Target, a Bacteroides glycosyltransferase: MIAPLLSIITVNYNNKSGLIRTLNSIKNQESVFFEHIIIDANSTDGSKDAILLYEKEITFPLYWVSEPDNGIYDGMNKGIKQAHGEYLFFLNSGDTLISNTILQEIAFRW

Starting antibody Fv: VH: QVQLKQSGAELVRPGASVKLSCKASGYTFTNDYANWLKKRPGQGLEWIARIILRGGKAYYNENFKDKATLTAEKSSSNVYMQLSSLTSEDSAVYFCARVKPRDSSDSNSNRSVWGTGTTVTVSS VL: DIVMTQSQKFMSTSGGDRVSITCKTSQNLLNLVAWFQQKPGQSPKLLIYSASTRNTGVSDRFTGSGSGTEFIFTISYAQSEDLADYFCHQRVTQTSTFGAGTKLELK

A model of the two together, with the target as the first chain:
Amino acid sequence: MIAPLLSIITVNYNNKSGLIRTLNSIKNQESVFFEHIIIDANSTDGSKDAILLYEKEITFPLYWVSEPDNGIYDGMNKGIKQAHGEYLFFLNSGDTLISNTILQEIAFRW
Amino acid sequence: QVQLKQSGAELVRPGASVKLSCKASGYTFTNDYANWLKKRPGQGLEWIARIILRGGKAYYNENFKDKATLTAEKSSSNVYMQLSSLTSEDSAVYFCARVKPRDSSDSNSNRSVWGTGTTVTVSS
Amino acid sequence: DIVMTQSQKFMSTSGGDRVSITCKTSQNLLNLVAWFQQKPGQSPKLLIYSASTRNTGVSDRFTGSGSGTEFIFTISYAQSEDLADYFCHQRVTQTSTFGAGTKLELK
């Protein structure tokens, strides 16, 4: 299959500071073909602007949308439907990856 | 049933450009990945680039970023690849391959579809 | 780039025999290798992914095995319809790479 190996799914609602930490940990990842999917629940705290800046800084595929939803599980389901990867990995706003190589390590353990 | 129709064979002169097309029939999607690949005799397939229909953003193999340009027409489910400044090294069969996103109703195994290829011949 | 090496360019079958094709990789890919079949004038067809998982609708005569840097594709009872090119593939990196292929021919 000629698509990303991993789909990273991030759900966010009014947690700009947590979102920025999550985005920074993902953009520093090395060497695994992944896509990032961000589902924002129509945040009003500047989260959308943070995503727009992130989009300009990265070189891997990104899909994002901001719209009202019915809670975190609705956001997660929206993310799943957009994913192309063989493997899905949820990293919601505020979660971070411990090192620059953790996605490579996760992929290589499977 | 999804099928990909690629444009017909091209005979072109060195230095010219050519635009190849790949159309899905039997469905309309806006969020597929569409890939283009090159096959020359005696060599393995080479991945050229991919485009996501939902945003129109393309991602290129570094070796092809000055050779190939991908565009998409979401309303018709068409993807195009333009090859520029053609040389004899560009003579090949070019394949498109599409990957659908996940769907709660679809199985994981049927999300990938290939075209039958377009032959490009660059003559002297 | 990750190099995918198929050392056998050709394989022969008399029909009904077991055929095995090897793919060696320039780095450890765990189980993240796929196998494709391509018949003349046709598009590539995915047979095996994740080293050993058959794609939907693929005959159980086709099996895959191996991990790390060596992967094996096997046809348990080769038939005339199996005469084709077979190549391995990886998508671990953004620049996907492919083996050069092994052509299965009638003896």

The site includes the target's N-terminal Met1 to Leu5, the stretch around Phe33 and Glu35, Pro61 and Tyr63, and the segment from Gln82 to Leu88. Numbering runs sequentially along each chain, not by an antibody scheme. Residues without a heavy-chain or light-chain label belong to the target. All structures and binding changes are computed, not measured. Each design is compared with the template, the best sequence so far.

## Design 1

Problem: Heavy-chain Tyr33 lies against Pro4, Pro61 and His84 and hydrogen-bonds to Glu35. Light-chain Thr93 grazes Ser31 and Phe33. What follows from heavy-chain Y33R with light-chain T93N?

Solution: Predicted binding is weaker, and the antibody cannot be placed reliably. Arginine might pair with Glu35, but probably cannot replace the ring's packing.

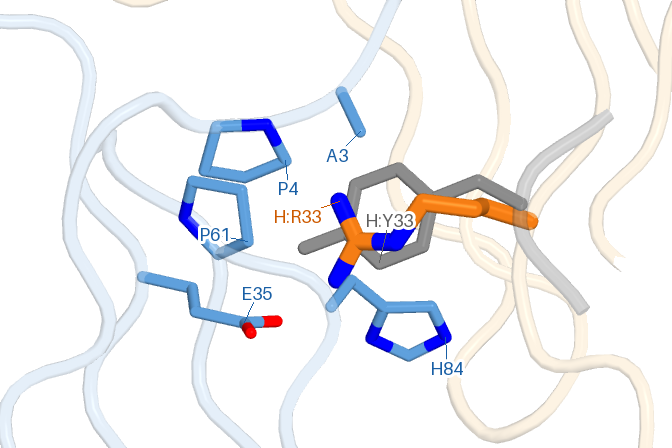
Heavy-chain Y33R, overlaid on the earlier pose near Pro4, Glu35, Pro61 and His84, with the old side chain gray, the new orange and the target blue. These views use one predicted model apiece and draw its polar contacts as dashes; the discussion ignores those that don't recur across predictions.

## Design 2

Problem: Heavy-chain Lys100 only brushes His84, as light-chain Leu29 does Phe108. What if heavy-chain Y33R is combined with heavy-chain K100R and light-chain L29P?

Solution: Predicted affinity decreases sharply, again without a dependable pose. The shared loss of tyrosine is the likely cause, though neither design isolates it.

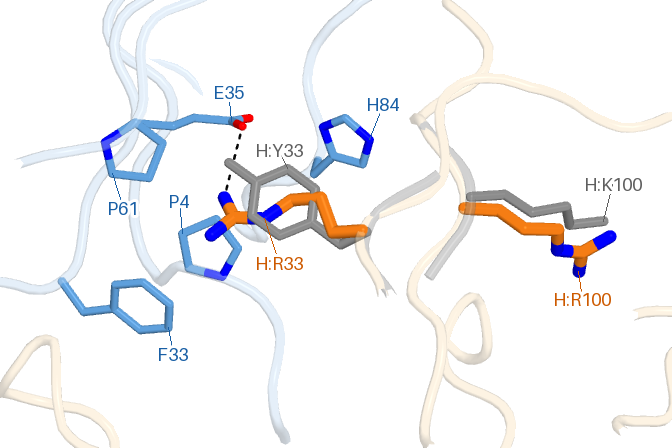
Heavy-chain Y33R and K100R, with Pro4, Glu35, Pro61 and His84.

## Design 3

Problem: Light-chain Leu32, in CDR-L1, rests on Leu5. How does L32F fare?

Solution: Computed binding goes up, and this becomes the template. The phenylalanine keeps Leu5 and reaches Tyr87, Leu103 and Ile106, apparently filling a hydrophobic patch that leucine cannot span.

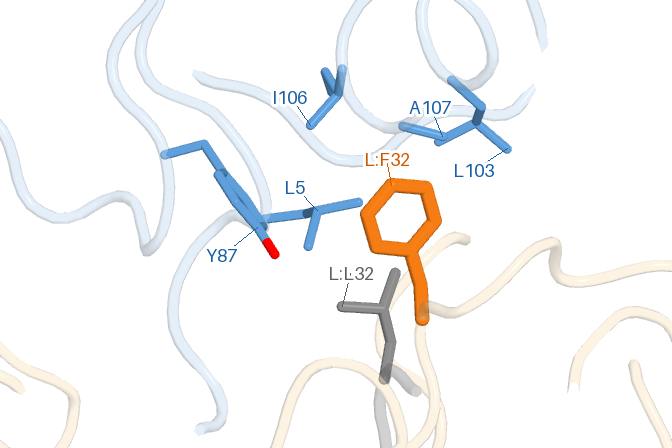
Light-chain L32F, with Leu5, Tyr87, Leu103 and Ile106.

## Design 4

Problem: Heavy-chain Asn31 hydrogen-bonds to Gln82 and, through its backbone, to His84. What does N31R do?

Solution: Predicted binding is about the same, so the template stays. The backbone bond survives, while the lost Gln82 bond seems to matter little.

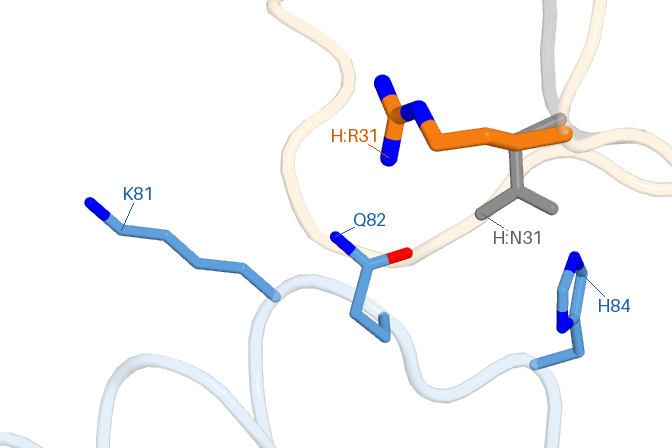
Heavy-chain N31R, with Lys81, Gln82 and His84.

## Design 5

Problem: Heavy-chain Ile52 sits against Pro61, and light-chain Ser96 scarcely reaches Ile2. What comes of heavy-chain I52D with light-chain S96L?

Solution: The pair is predicted to boost binding, and both enter the template. The leucine covers Ile2 and Phe33. The aspartate hardly meets the target, but nearby heavy-chain Arg54 gains a salt bridge to Glu35. Added hydrophobic burial and a better positioned arginine could each contribute.

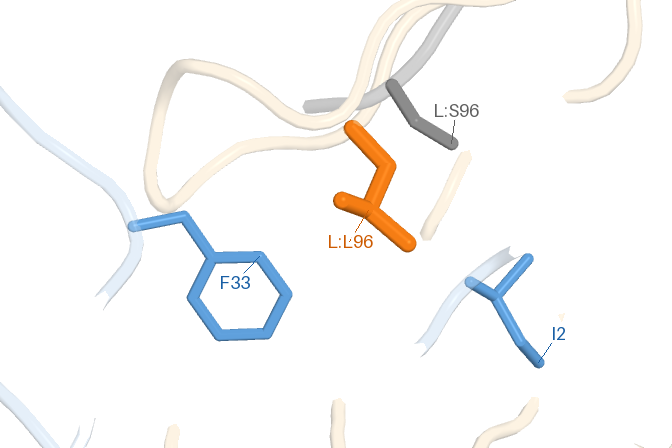
Light-chain S96L, with Ile2 and Phe33.

## Design 6

Problem: Besides that salt bridge, heavy-chain Arg54 hydrogen-bonds to Gln82 and leans on Tyr63. What is the effect of R54Q?

Solution: Computed binding goes down. Glutamine keeps only the Tyr63 contact, probably because it lacks the charge and reach to link Glu35 and Gln82.

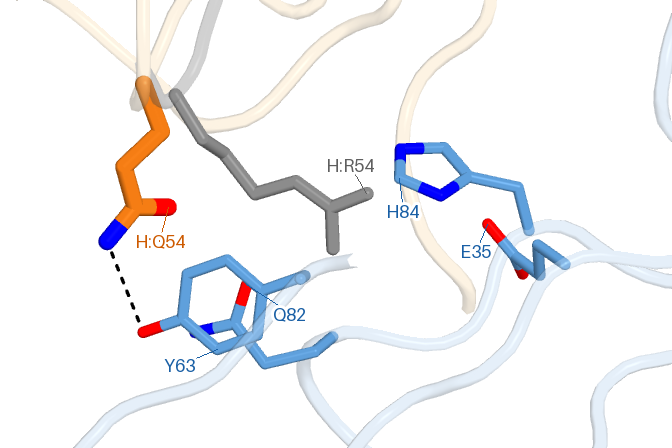
Heavy-chain R54Q, with Glu35, Tyr63 and Gln82.

## Design 7

Problem: Heavy-chain Asp52 skims Leu62 and Tyr63, heavy-chain Ser112 skims Ile2 and Ala3, and light-chain Thr95 has no steady contact. How do heavy-chain D52I and S112D fare with light-chain T95P?

Solution: They come out behind in the prediction. The isoleucine regains Pro61, the new aspartate meets Met1 and the Ile2 backbone, and the proline stays clear. However, heavy-chain Arg54 loses its salt bridge, hinting that heavy-chain Asp52 helps orient it.

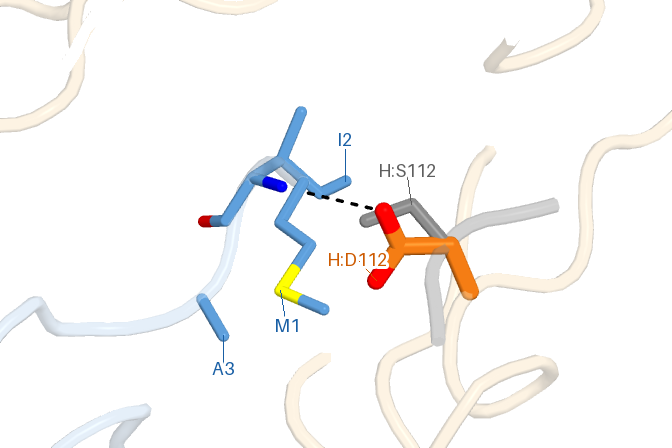
Heavy-chain S112D, with Met1, Ile2 and Ala3.

## Design 8

Problem: Light-chain Gln94 hydrogen-bonds to the Val32 and Phe34 backbones and lies on Phe33 and Phe60. Heavy-chain Arg54 links Glu35 and Gln82, while heavy-chain Ser109 grazes Met1. What happens with heavy-chain R54M and S109M plus light-chain Q94I?

Solution: Predicted affinity decreases. Neither methionine makes a firm contact, and the isoleucine keeps only Phe33. Nonpolar side chains cannot supply the lost hydrogen bonds, which plausibly explains the drop.

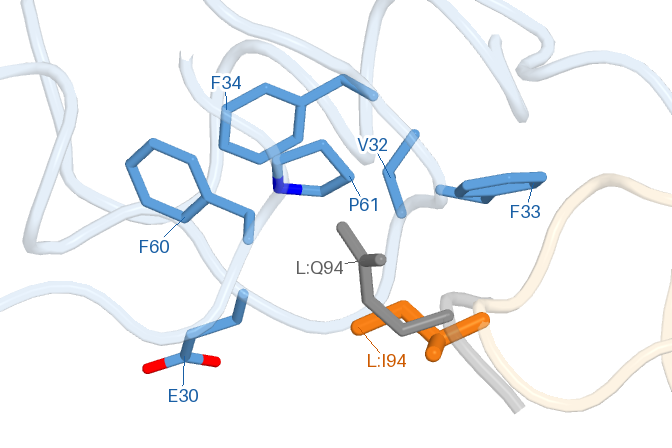
Light-chain Q94I, with Val32, Phe33, Phe34 and Phe60.

## Design 9

Problem: Heavy-chain Asp52 is marginal to the interface, while light-chain Gln94 holds the target backbone. What about heavy-chain D52N with light-chain Q94R?

Solution: This is predicted to diminish binding. The arginine keeps its packing and bonds to the Gln29 and Val32 backbones, while the asparagine makes no steady contact. Glu35 loses its bonds to heavy-chain Tyr33 and Arg54, again suggesting an indirect role for the aspartate's charge.

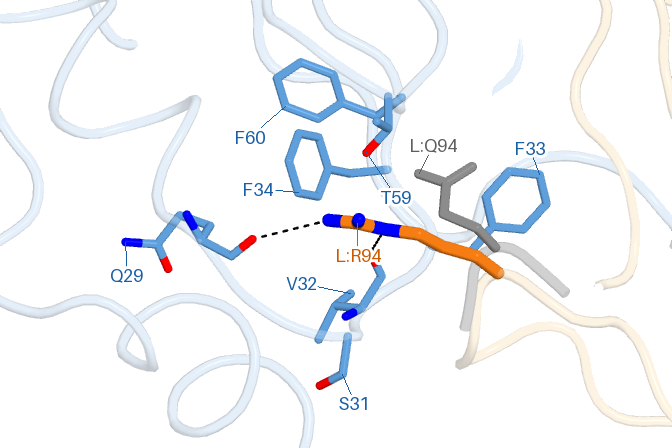
Light-chain Q94R, with Gln29, Val32, Phe33 and Phe60.

## Design 10

Problem: Heavy-chain Val99 contacts Ile2, Ala3 and His84, heavy-chain Ser112 brushes Ile2 and Ala3, and light-chain Phe32 covers the patch around Leu103. What results from heavy-chain V99P and S112A with light-chain F32L?

Solution: Predicted binding is much weaker. The alanine touches Ile2, but the leucine only grazes Leu5, undoing Design 3. The proline loses His84 and may distort CDR-H3, since heavy-chain Arg102 also lets go of Ala83.

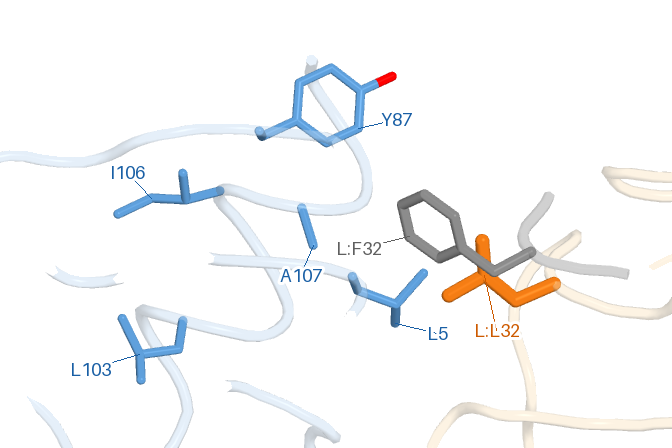
Light-chain F32L, with Leu5, Tyr87, Leu103 and Ile106.

## Design 11

Problem: Heavy-chain Arg102 pairs backbones with Ala83, rests on Ala83 and Leu88, and hydrogen-bonds to the Gly85 and Glu86 backbones. How does R102I compare?

Solution: Computed binding holds level, and the template stays. Isoleucine loses the Gly85 and Glu86 bonds but keeps the rest and adds His84. Backbone pairing and packing appear sufficient here.

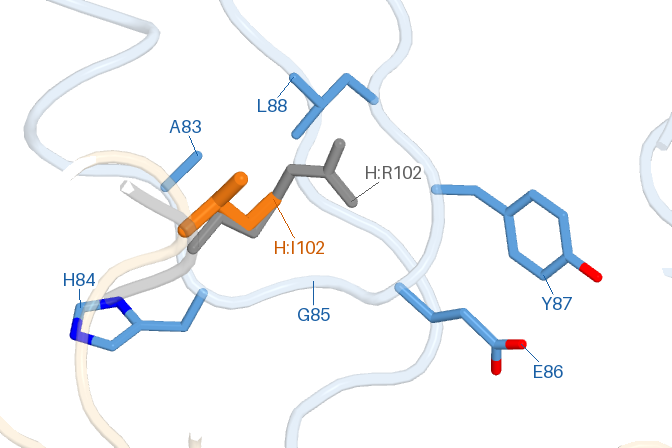
Heavy-chain R102I, with Ala83, His84 and Leu88.

## Design 12

Problem: Light-chain Tyr49, a framework residue, lies against Met1. What does Y49A change?

Solution: Predicted affinity is essentially unchanged, and the substitution is not kept. Alanine makes no steady contact, so the ring probably contributes little.

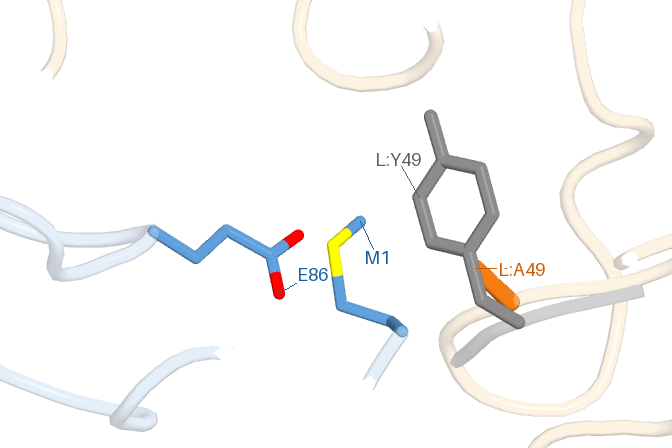
Light-chain Y49A, with Met1 and Glu86.

## Design 13

Problem: Light-chain Arg91 contacts Met1 and Leu5, bonds to the Ala3 and Pro4 backbones, and forms a salt bridge with Glu86. Heavy-chain Asn31 bonds to His84, and heavy-chain Gly55 has no steady contact. What do heavy-chain N31R and G55S do with light-chain R91Y?

Solution: The design comes out ahead in the prediction and becomes the template. The tyrosine gives up the polar bonds but keeps Met1 and Leu5, and light-chain His89 now packs against Met1. The new arginine adds a bond to the Lys81 backbone, while the serine stays clear. Since N31R alone was neutral earlier, a ring suiting these nonpolar neighbors is a plausible but unproven explanation.

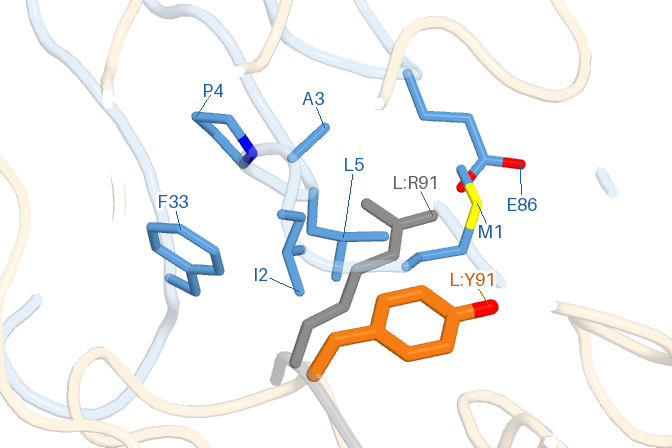
Light-chain R91Y, with Met1, Leu5 and Glu86.

## Design 14

Problem: Heavy-chain Arg31 bonds to Lys81 and His84, heavy-chain Arg50 rests on Phe33, and light-chain Thr53 makes no steady contact. What follows from heavy-chain R31T and R50N with light-chain T53V?

Solution: Computed binding goes down. The threonine keeps only the His84 bond, neither other new residue engages the target, and light-chain Gln94 loses its backbone bonds. Shortening heavy-chain Arg50 may loosen the region around Phe33.

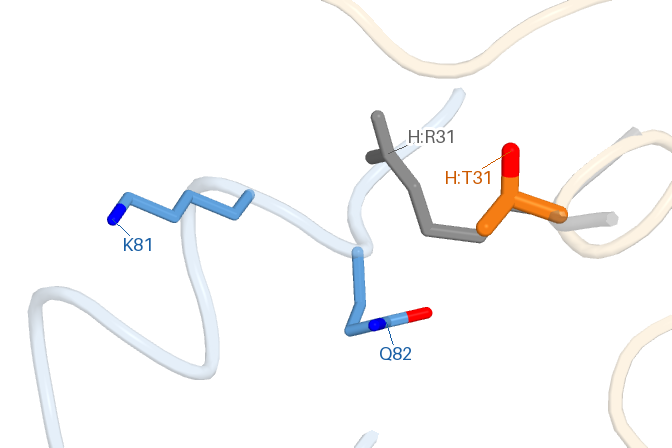
Heavy-chain R31T, with Lys81 and Gln82.

## Design 15

Problem: Heavy-chain Asn35 sits against Ile2, and light-chain Leu30 against Leu103. How do heavy-chain N35L and light-chain L30F fare?

Solution: The prediction shows no clear change, so the template stays. The leucine keeps Ile2, the phenylalanine meets Phe108 instead of Leu103, and light-chain Gln94 switches backbone partners. Contacts seem to be traded rather than added.

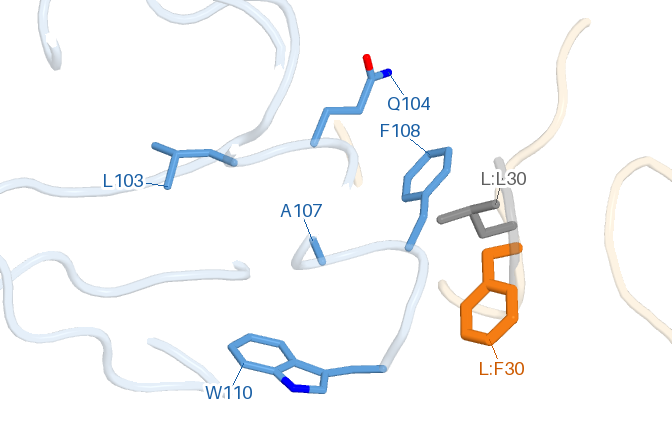
Light-chain L30F, with Leu103 and Phe108.

## What the target wants

Design 13 is best overall, with a confidently modelled interface and far stronger predicted binding than the start. It carries heavy-chain N31R, I52D and G55S and light-chain L32F, R91Y and S96L.

Final sequence: VH: QVQLKQSGAELVRPGASVKLSCKASGYTFTRDYANWLKKRPGQGLEWIARIDLRSGKAYYNENFKDKATLTAEKSSSNVYMQLSSLTSEDSAVYFCARVKPRDSSDSNSNRSVWGTGTTVTVSS VL: DIVMTQSQKFMSTSGGDRVSITCKTSQNLLNFVAWFQQKPGQSPKLLIYSASTRNTGVSDRFTGSGSGTEFIFTISYAQSEDLADYFCHQYVTQTLTFGAGTKLELK

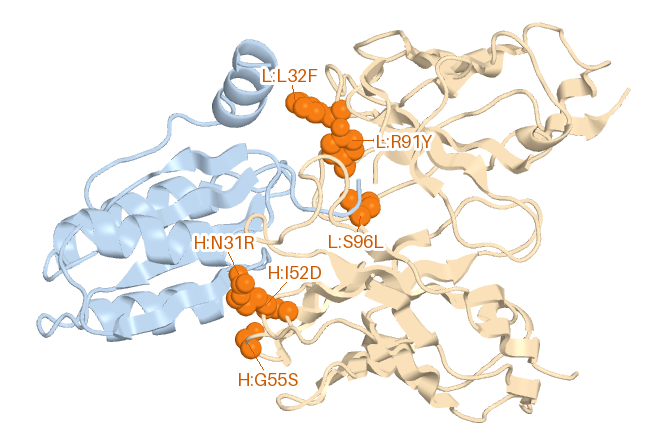
The final complex, with the target pale blue, the binder pale orange and changed side chains as orange spheres.

The predictions favor hydrophobic cover from the light chain, most clearly an aromatic ring at position 32 against Leu5 and Leu103. Light-chain Leu96 over Ile2 and Phe33 and light-chain Tyr91 beside Met1 fit this pattern, though neither is tested alone.

Around Glu35, they favor heavy-chain Tyr33 for packing and hydrogen bonding, and the long, positive heavy-chain Arg54, probably supported by an acidic heavy-chain position 52. Light-chain Gln94 suits the exposed backbone at Val32 and Phe34. Heavy-chain positions 31 and 102 and light-chain position 49 appear more tolerant.

The predictions argue against shrinking light-chain Phe32 or neutralizing heavy-chain Arg54. Less certainly, since they come with other substitutions, they also disfavor arginine at heavy-chain position 33, a shorter side chain at heavy-chain position 50 and proline at heavy-chain position 99.